Q: The target is a ferric uptake regulator of the Fur family, from Eubacteriales.

Target sequence: MKESIEKHLKEKGLKITNQRKAILEAFQNPEKHLLTAAEVLEIVSKYTDKLNFSTVYRNLETLTEVGILKRINLDNGINNYELDIENHHHHHLICLSCGDAKTIDYCPFDEMRISNKQLQDFTPVDHKLEIYGYCKKCGNNMSCDKLNKKQKVSK

Starting minibinder: QEPLPIGGAELDMRMRIDKERDRRGRLVQVARSNIRLRWRNRRGEERELPIRLVRAFPASATVREMLRAITREAANHIARAFQ

The two are predicted to dock like this:
Amino acid sequence: MKESIEKHLKEKGLKITNQRKAILEAFQNPEKHLLTAAEVLEIVSKYTDKLNFSTVYRNLETLTEVGILKRINLDNGINNYELDIENHHHHHLICLSCGDAKTIDYCPFDEMRISNKQLQDFTPVDHKLEIYGYCKKCGNNMSCDKLNKKQKVSK
Amino acid sequence: QEPLPIGGAELDMRMRIDKERDRRGRLVQVARSNIRLRWRNRRGEERELPIRLVRAFPASATVREMLRAITREAANHIARAFQ
């Protein structure tokens, strides 16, 4: 994946810096693919003391602008980021309690067929799919503490 | 939100899955989906079609099965709206 990171930076016209490589490498954790700027800073700070929040945030926004990352705004109002490279689109199941995201390796829009002659002149440009639920941890233990506890919300 | 090119279409879907008990006390999954089709017609006008679907599935249903069923239902709804 390291060569893939440098290749994608070059393809998008970005300078290959140690800061950008470290930031992008944080997203290659197989257990957690969706990160906030604060989480990226925490991960990267294990390897260097030279990054602050504003620098991490600016790089995340630049990487999003060029299409290397995708910004996902969750219901908690905090922006999350994920790798959007390798031309393989991914969708996420997002936990409403803790905000953890799990990749769904299936796109229903690839199989979607609309039988209507009036639509034959339309070209699909893009799509967005957000799926929300409760992860096993939150579904089996109603005291998950990352965001809001489901059982304490009154309707 | 970026403007669509003439003849372009974009589909957005947001689905929430809750575990509930039905009338008989059985555990089910309820998918509440908000779907929005956006397009730009030949006159350059942007249009949209909102679709709201609420459907119960067995507790054993996978997310993939629920997505497939919901998108099929959405496609039928879209096809009828353009008649």

A: All structures and binding outcomes here come from computation, not from laboratory measurement.

Q: The first step is A75G/F82K. On the binder's helix, A75 rests against target M112, while F82 touches target L119 and hydrogen-bonds through its backbone to Q118. What happens?

A: Predicted binding is essentially unchanged, so the starting design remains the incumbent. G75 only grazes the target and K82 has no lasting contact, but new backbone hydrogen bonds from binder I78 and A81 to target N116 may compensate.

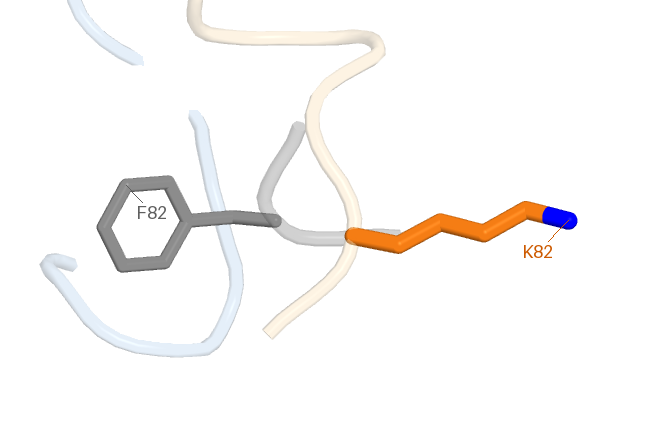
F82K, with the old binder laid onto the new pose, the old side chain gray and the new one orange; target residues would be blue, but none is near enough to draw. In every panel, a dashed line is a polar contact in that particular model; the text follows the consensus of the predictions, so the two can differ.

Q: What about E10A/L11Y, in the binder's first strand? E10 sits by target D126, and L11 contacts target F109 and M112.

A: The modelled interface improves, and this becomes the incumbent. Y11 keeps the backbone pairing with target D126 and K128, and its ring lies against F109 and H127. A10 removes a negative charge beside the negative D126. Relieved repulsion and aromatic packing are both plausible causes.

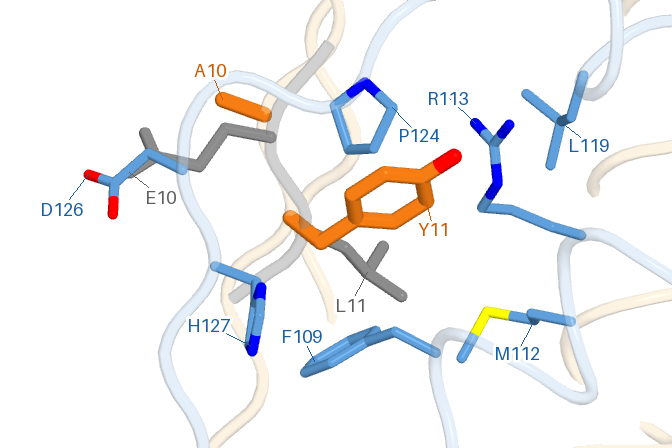
L11Y and E10A near target F109, D126 and H127.

Q: Next is Y11T/L67Y. Binder Y11 meets target F109 and H127, and L67, on the helix, meets target Y106, P108 and I131.

A: This is expected to be a much weaker binder. No reliable bound arrangement emerges, so there are no contacts to interpret. Shrinking one packed side chain while enlarging another may spoil the fit at both places.

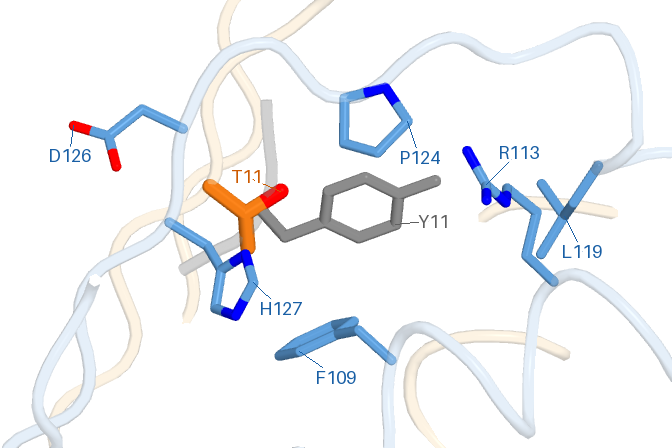
Y11T beside target F109, R113 and H127.

Q: And A9R/M15Q? Binder A9 pairs its backbone with target T123 and V125. M15 does so with E130 and Y132, its side chain touching I131.

A: The predicted effect is strongly negative, and the placement of the binder is uncertain. Both mutations put polar groups on the pairing strand, perhaps where shedding water is costly.

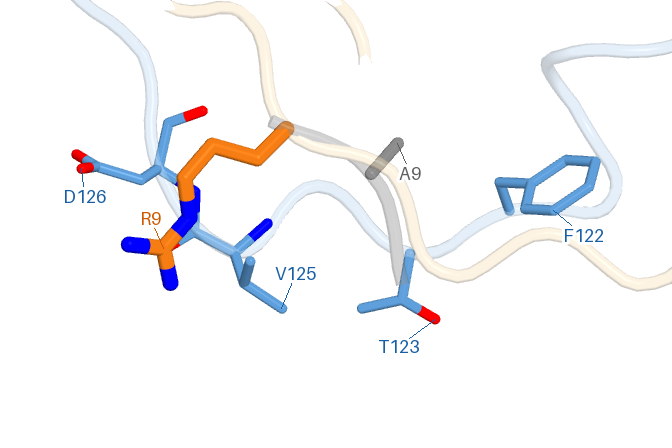
A9R, laid onto the earlier design's pose, with target F122, T123, V125 and D126.

Q: What does A10S/M15Q do, with binder A10 just brushing target D126 and M15 against target I131?

A: Predicted binding is reduced. S10 and Q15 keep those neighbors, but binder G7 and A9 lose their backbone bonds to target T123. An amide probably suits the nonpolar I131 less well than methionine, though serine may share the blame.

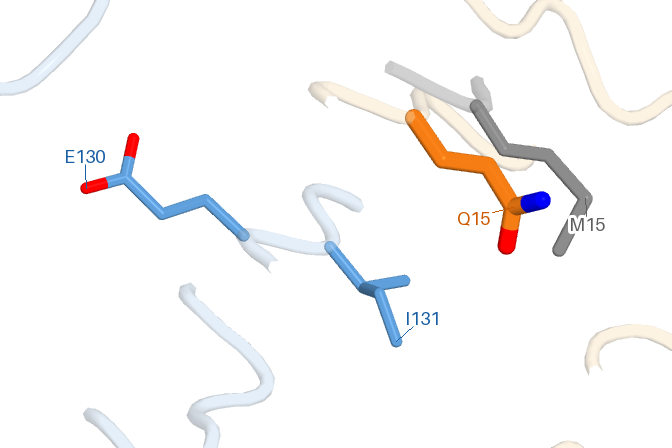
M15Q next to target E130 and I131.

Q: How about G8V/A10L? Binder G8 lightly touches target F122, T123 and V125, as A10 does D126.

A: The modelled interface deteriorates sharply. V8 reaches target V125 and L10 reaches D126 and H127, yet the backbone bonds to T123 disappear. The added bulk may pry this end of the strand away.

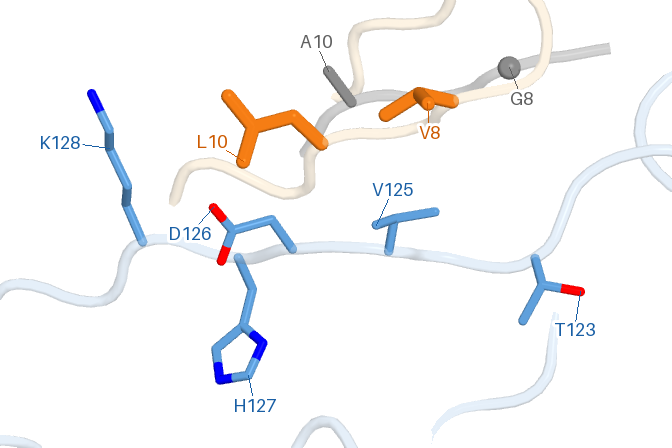
G8V and A10L along target T123, V125, D126 and H127.

Q: In D12P/R16L, binder D12 starts out skimming target K128, and R16 lies against target L96. What follows?

A: The pair is expected to reduce affinity greatly. P12 hardly meets K128, L16 turns to target Y132, and the binder's helix loses some packing. Proline lacks a backbone NH and fits poorly in mid-strand, making it a reasonable suspect.

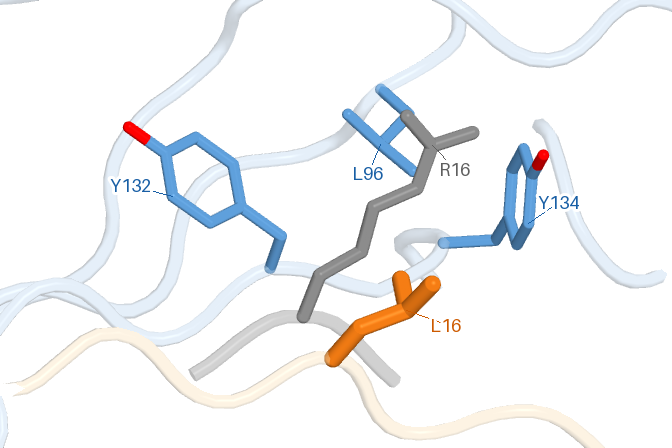
R16L among target L96, Y132 and Y134.

Q: What of N41R/E45R? Binder N41 has a faint contact with target F122, and E45 has no regular partner.

A: Predicted binding stays about level, and the incumbent stands. R41 leans on F122, while R45 remains unengaged. Neither forms a salt bridge, which may be why the extra positive charge brings little.

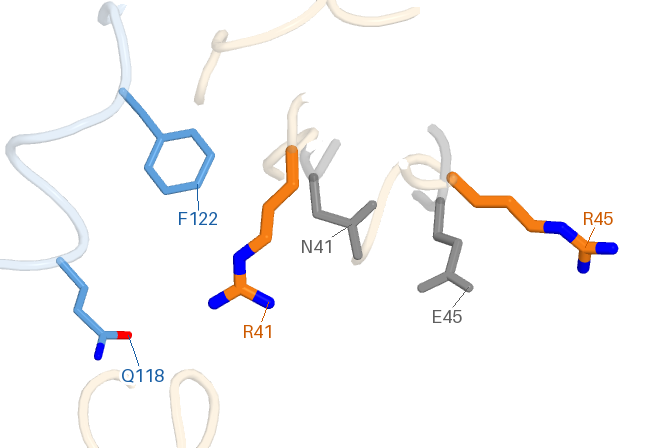
N41R and E45R, with target Q118 and F122.

Q: Then comes A10L/D12E, where the binder's old residues only graze target D126 and K128, respectively.

A: The predicted effect is negative. L10 and E12 make fuller contact with those residues, but binder Y11 loses target H127 and I78 loses target M112. Larger neighbors may disturb the seating of Y11.

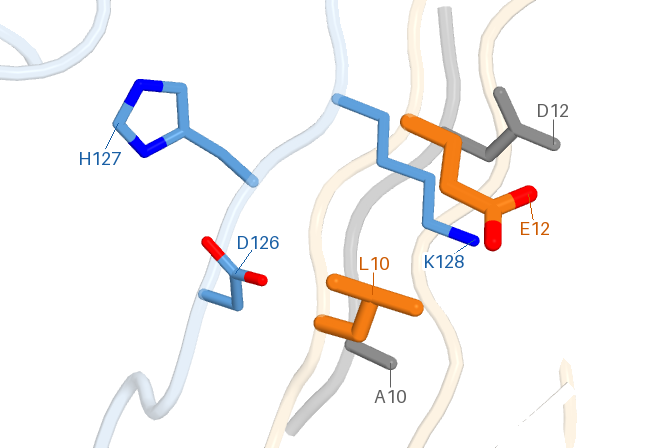
A10L and D12E facing target D126, H127 and K128.

Q: What happens with R16K/L67Y? Binder R16 touches target L96, and L67 sits among target Y106, P108 and I131.

A: Predicted binding is greatly reduced. K16 keeps L96 and adds Y132, while Y67 trades I131 for L129. Since lysine preserves the charge, the likelier culprit is tyrosine, whose ring and hydroxyl may not fit this nonpolar site.

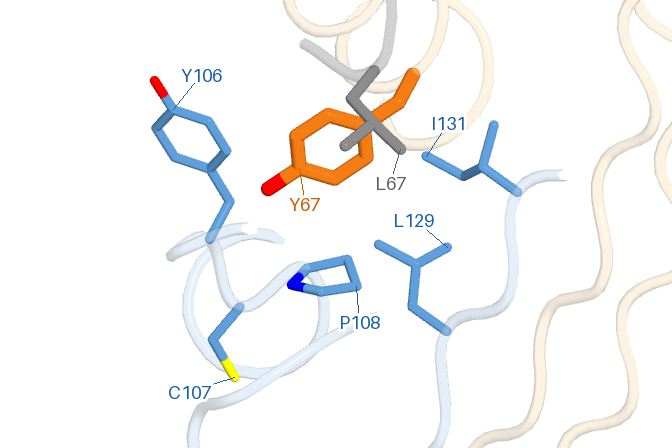
L67Y amid target Y106, P108, L129 and I131.

Q: And Y11K/R72F? Binder Y11 contacts target F109 and H127, while R72 is at the fringe of target E111.

A: The result is expected to be a weaker binder. K11 touches F109 and M112 but not H127, and F72 finds no stable partner. Losing the ring at 11, or the positive charge near E111, could account for it.

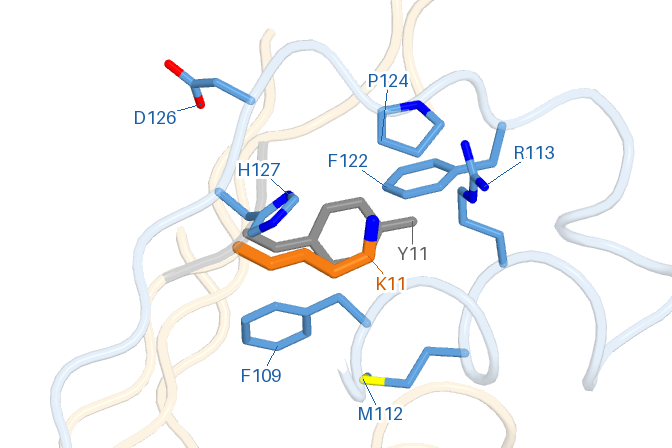
Y11K near target F109, M112 and H127.

Q: How does D18P/F82L fare? Binder D18 brushes target Y134, and F82 now rests on target Q118, L119 and F122.

A: The predicted effect is roughly neutral, so neither mutation is kept. P18 stays peripheral. L82 retains Q118 and L119 and makes a backbone hydrogen bond to Q118, suggesting that a ring is dispensable here.

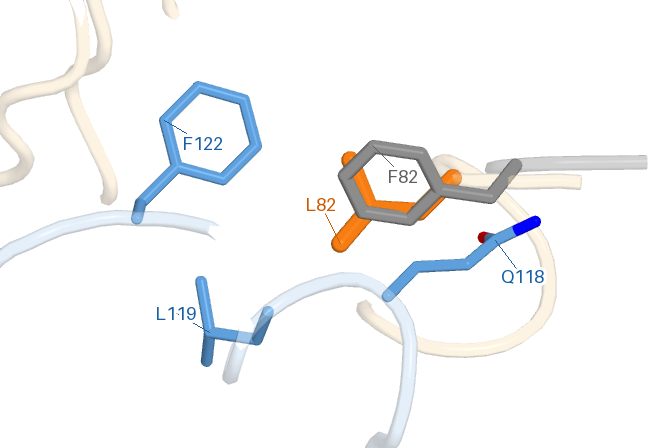
F82L beside target Q118, L119 and F122.

Q: What about I78M/F82Y? Binder I78 meets target M112, N116 and L119, and F82 meets Q118, L119 and F122.

A: There is no clear change in predicted binding, and the incumbent stays. M78 settles against L119 and F122, while Y82 touches the target only lightly. This end of the helix seems able to exchange one set of contacts for another.

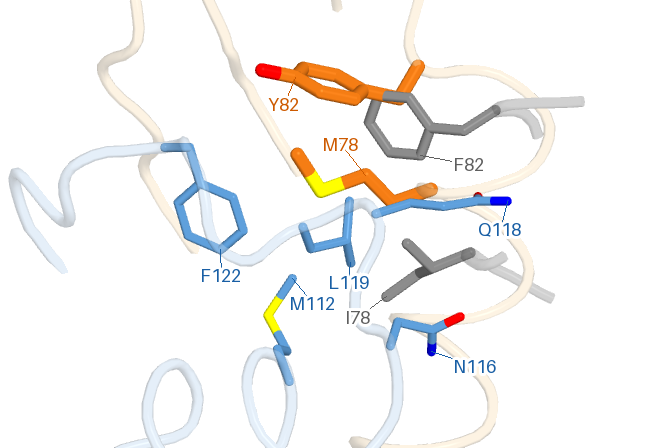
I78M and F82Y around target M112, N116, L119 and F122.

Q: Next is M13R/I17Y. Binder M13 lies on target F109 and L129 and pairs its backbone with K128 and E130. I17 pairs with target Y132.

A: The modelled interface deteriorates severely, and the binder adopts a different pose. R13 ends up loosely near target K136, and Y17 lies on I131, Y132 and G133. Both lose their strand pairing, plausibly because arginine's charge is unwelcome between F109 and L129.

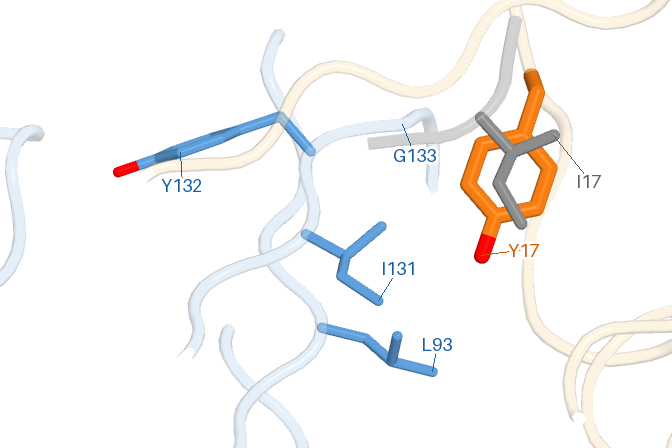
I17Y, with the old binder laid onto the new pose, beside target L93, I131, Y132 and G133.

Q: What does A9L/A79Y bring? Both binder alanines make backbone hydrogen bonds, A9 to target T123 and V125, and A79 to target N116.

A: Predicted binding is much the same, and the pair is not retained. Those bonds survive, and L9 adds contact with target L119 and F122. Position 9 apparently has room for a nonpolar group, so the earlier arginine may have suffered more from charge than size.

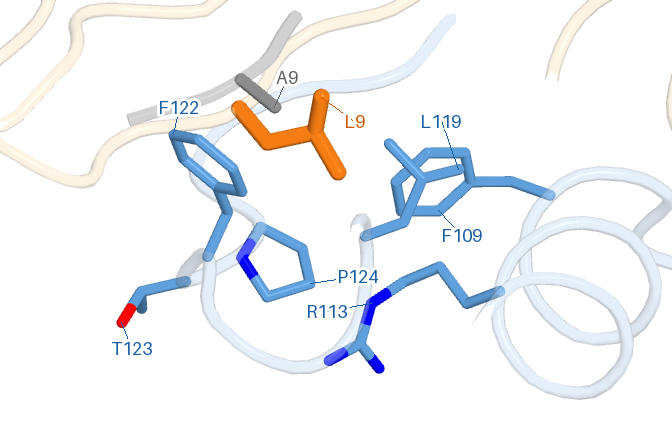
A9L near target F109, L119 and F122.

Q: And W39L/T71A? W39, on the binder's second strand, touches target F122. T71, on the helix, touches target P108, E111 and M112.

A: Together they are expected to enhance affinity, and they form the new incumbent. L39 contacts both L119 and F122, A71 keeps P108 and E111, and binder R72 now lies against E111. Smaller side chains may let the surfaces settle together, though neither mutation is tried alone.

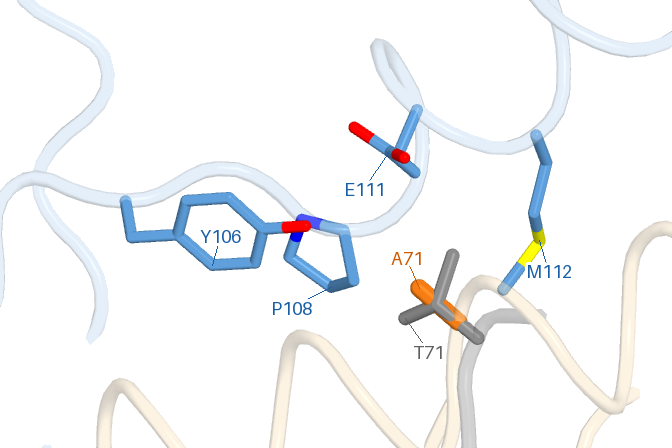
T71A facing target Y106, P108, E111 and M112.

Q: What about Q29L/F82L? Binder Q29 has no consistent target contact, and F82 at this point touches only target Q118.

A: Predicted binding is improved, and both mutations are carried forward. L82 keeps Q118, and L29 just grazes target N141. Nearby, binder I17 and K19 gain hydrogen bonds to target N141 and G139, respectively. Leucine at 29 may help that loop settle, but its share is unknown, as F82L was previously tried only with another partner on an older design.

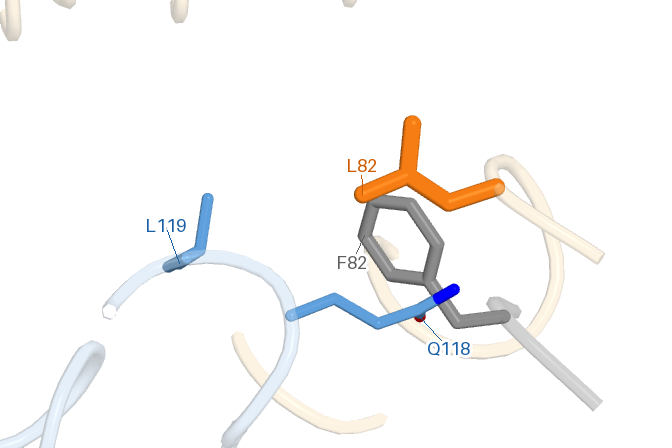
F82L next to target Q118 and L119.

Q: How does V63A/L67Y turn out? Binder V63 nestles among target L93, I104, I131 and M142 and backbone-bonds to S143. L67 contacts target Y106, P108, L129 and I131.

A: The predicted effect is heavily negative. A63 loses its hold on the target, and Y67 gives up P108 and L129 while gaining I104. Alanine probably leaves the hydrophobic pocket underfilled, and tyrosine at 67 has accompanied a large predicted loss in each of its pairings.

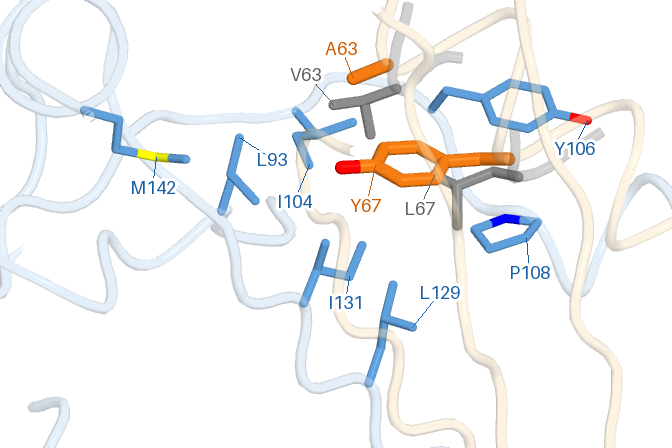
L67Y and V63A among target L93, I104, Y106, I131 and M142.

Q: And Y11R/A75G? Binder Y11 now contacts target F109, M112, R113 and H127, with a hydrogen bond to R113. A75 touches target M112 and S115 and bonds through its backbone to N116.

A: This is expected to be a far weaker binder, and the pose shifts. R11 keeps the strand pairing and F109, hydrogen-bonding to that residue's backbone, but loses the other neighbors. G75 only skims M112. Since A75G was tolerated in the first step, a positive charge near target R113 is the likelier problem, although the background differs.

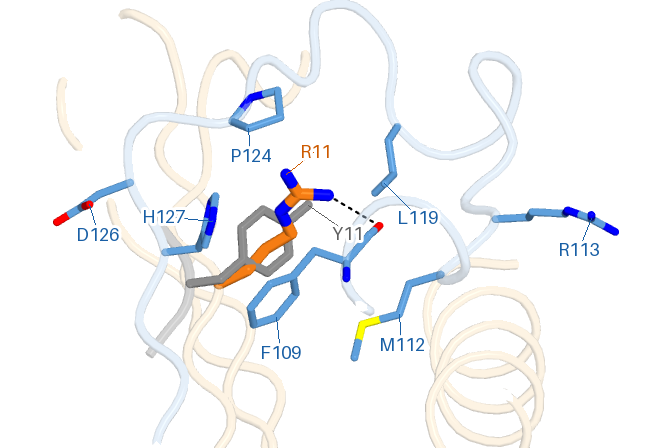
Y11R near target F109, M112, R113 and H127.

Q: Which design is best overall?

A: It carries E10A/L11Y/Q29L/W39L/T71A/F82L. Its interface is modelled with confidence, and it is expected to be a much stronger binder than the start.

Final sequence: QEPLPIGGAAYDMRMRIDKERDRRGRLVLVARSNIRLRLRNRRGEERELPIRLVRAFPASATVREMLRAIAREAANHIARALQ

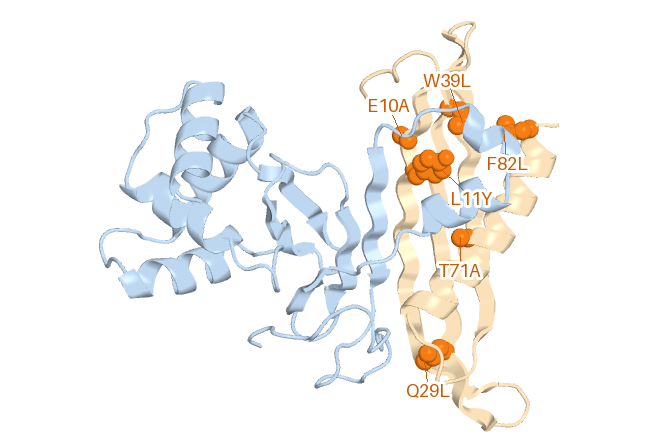
The whole final complex, with the target pale blue, the binder pale orange and the side chains that differ from the start as orange spheres.

Q: What does this target want from a binder?

A: The predictions favor a strand, binder positions 7 to 17, that pairs its backbone with the target from T123 to Y132. Along it they favor tyrosine at 11, against target F109 and H127, and methionines at 13 and 15, against target L129 and I131. Glycine at 8 and alanine at 10 suit the pairing, while binder R14 forms a salt bridge with target D75.

On the binder's helix, they favor aliphatic V63 and L67 in the patch around target I131, and a small residue at 71, with R72 pairing with target E111. Leucine at binder 39 suits target L119 and F122, and leucine at 29 accompanies contact with the loop around target N141. Binder positions 78 to 82 appear more forgiving.

Judging from paired mutations, the predictions disfavor charged side chains at binder 9, 11 and 13, glutamine at 15, bulk at 8 and 10, proline at 12, alanine at 63 and tyrosine at 67.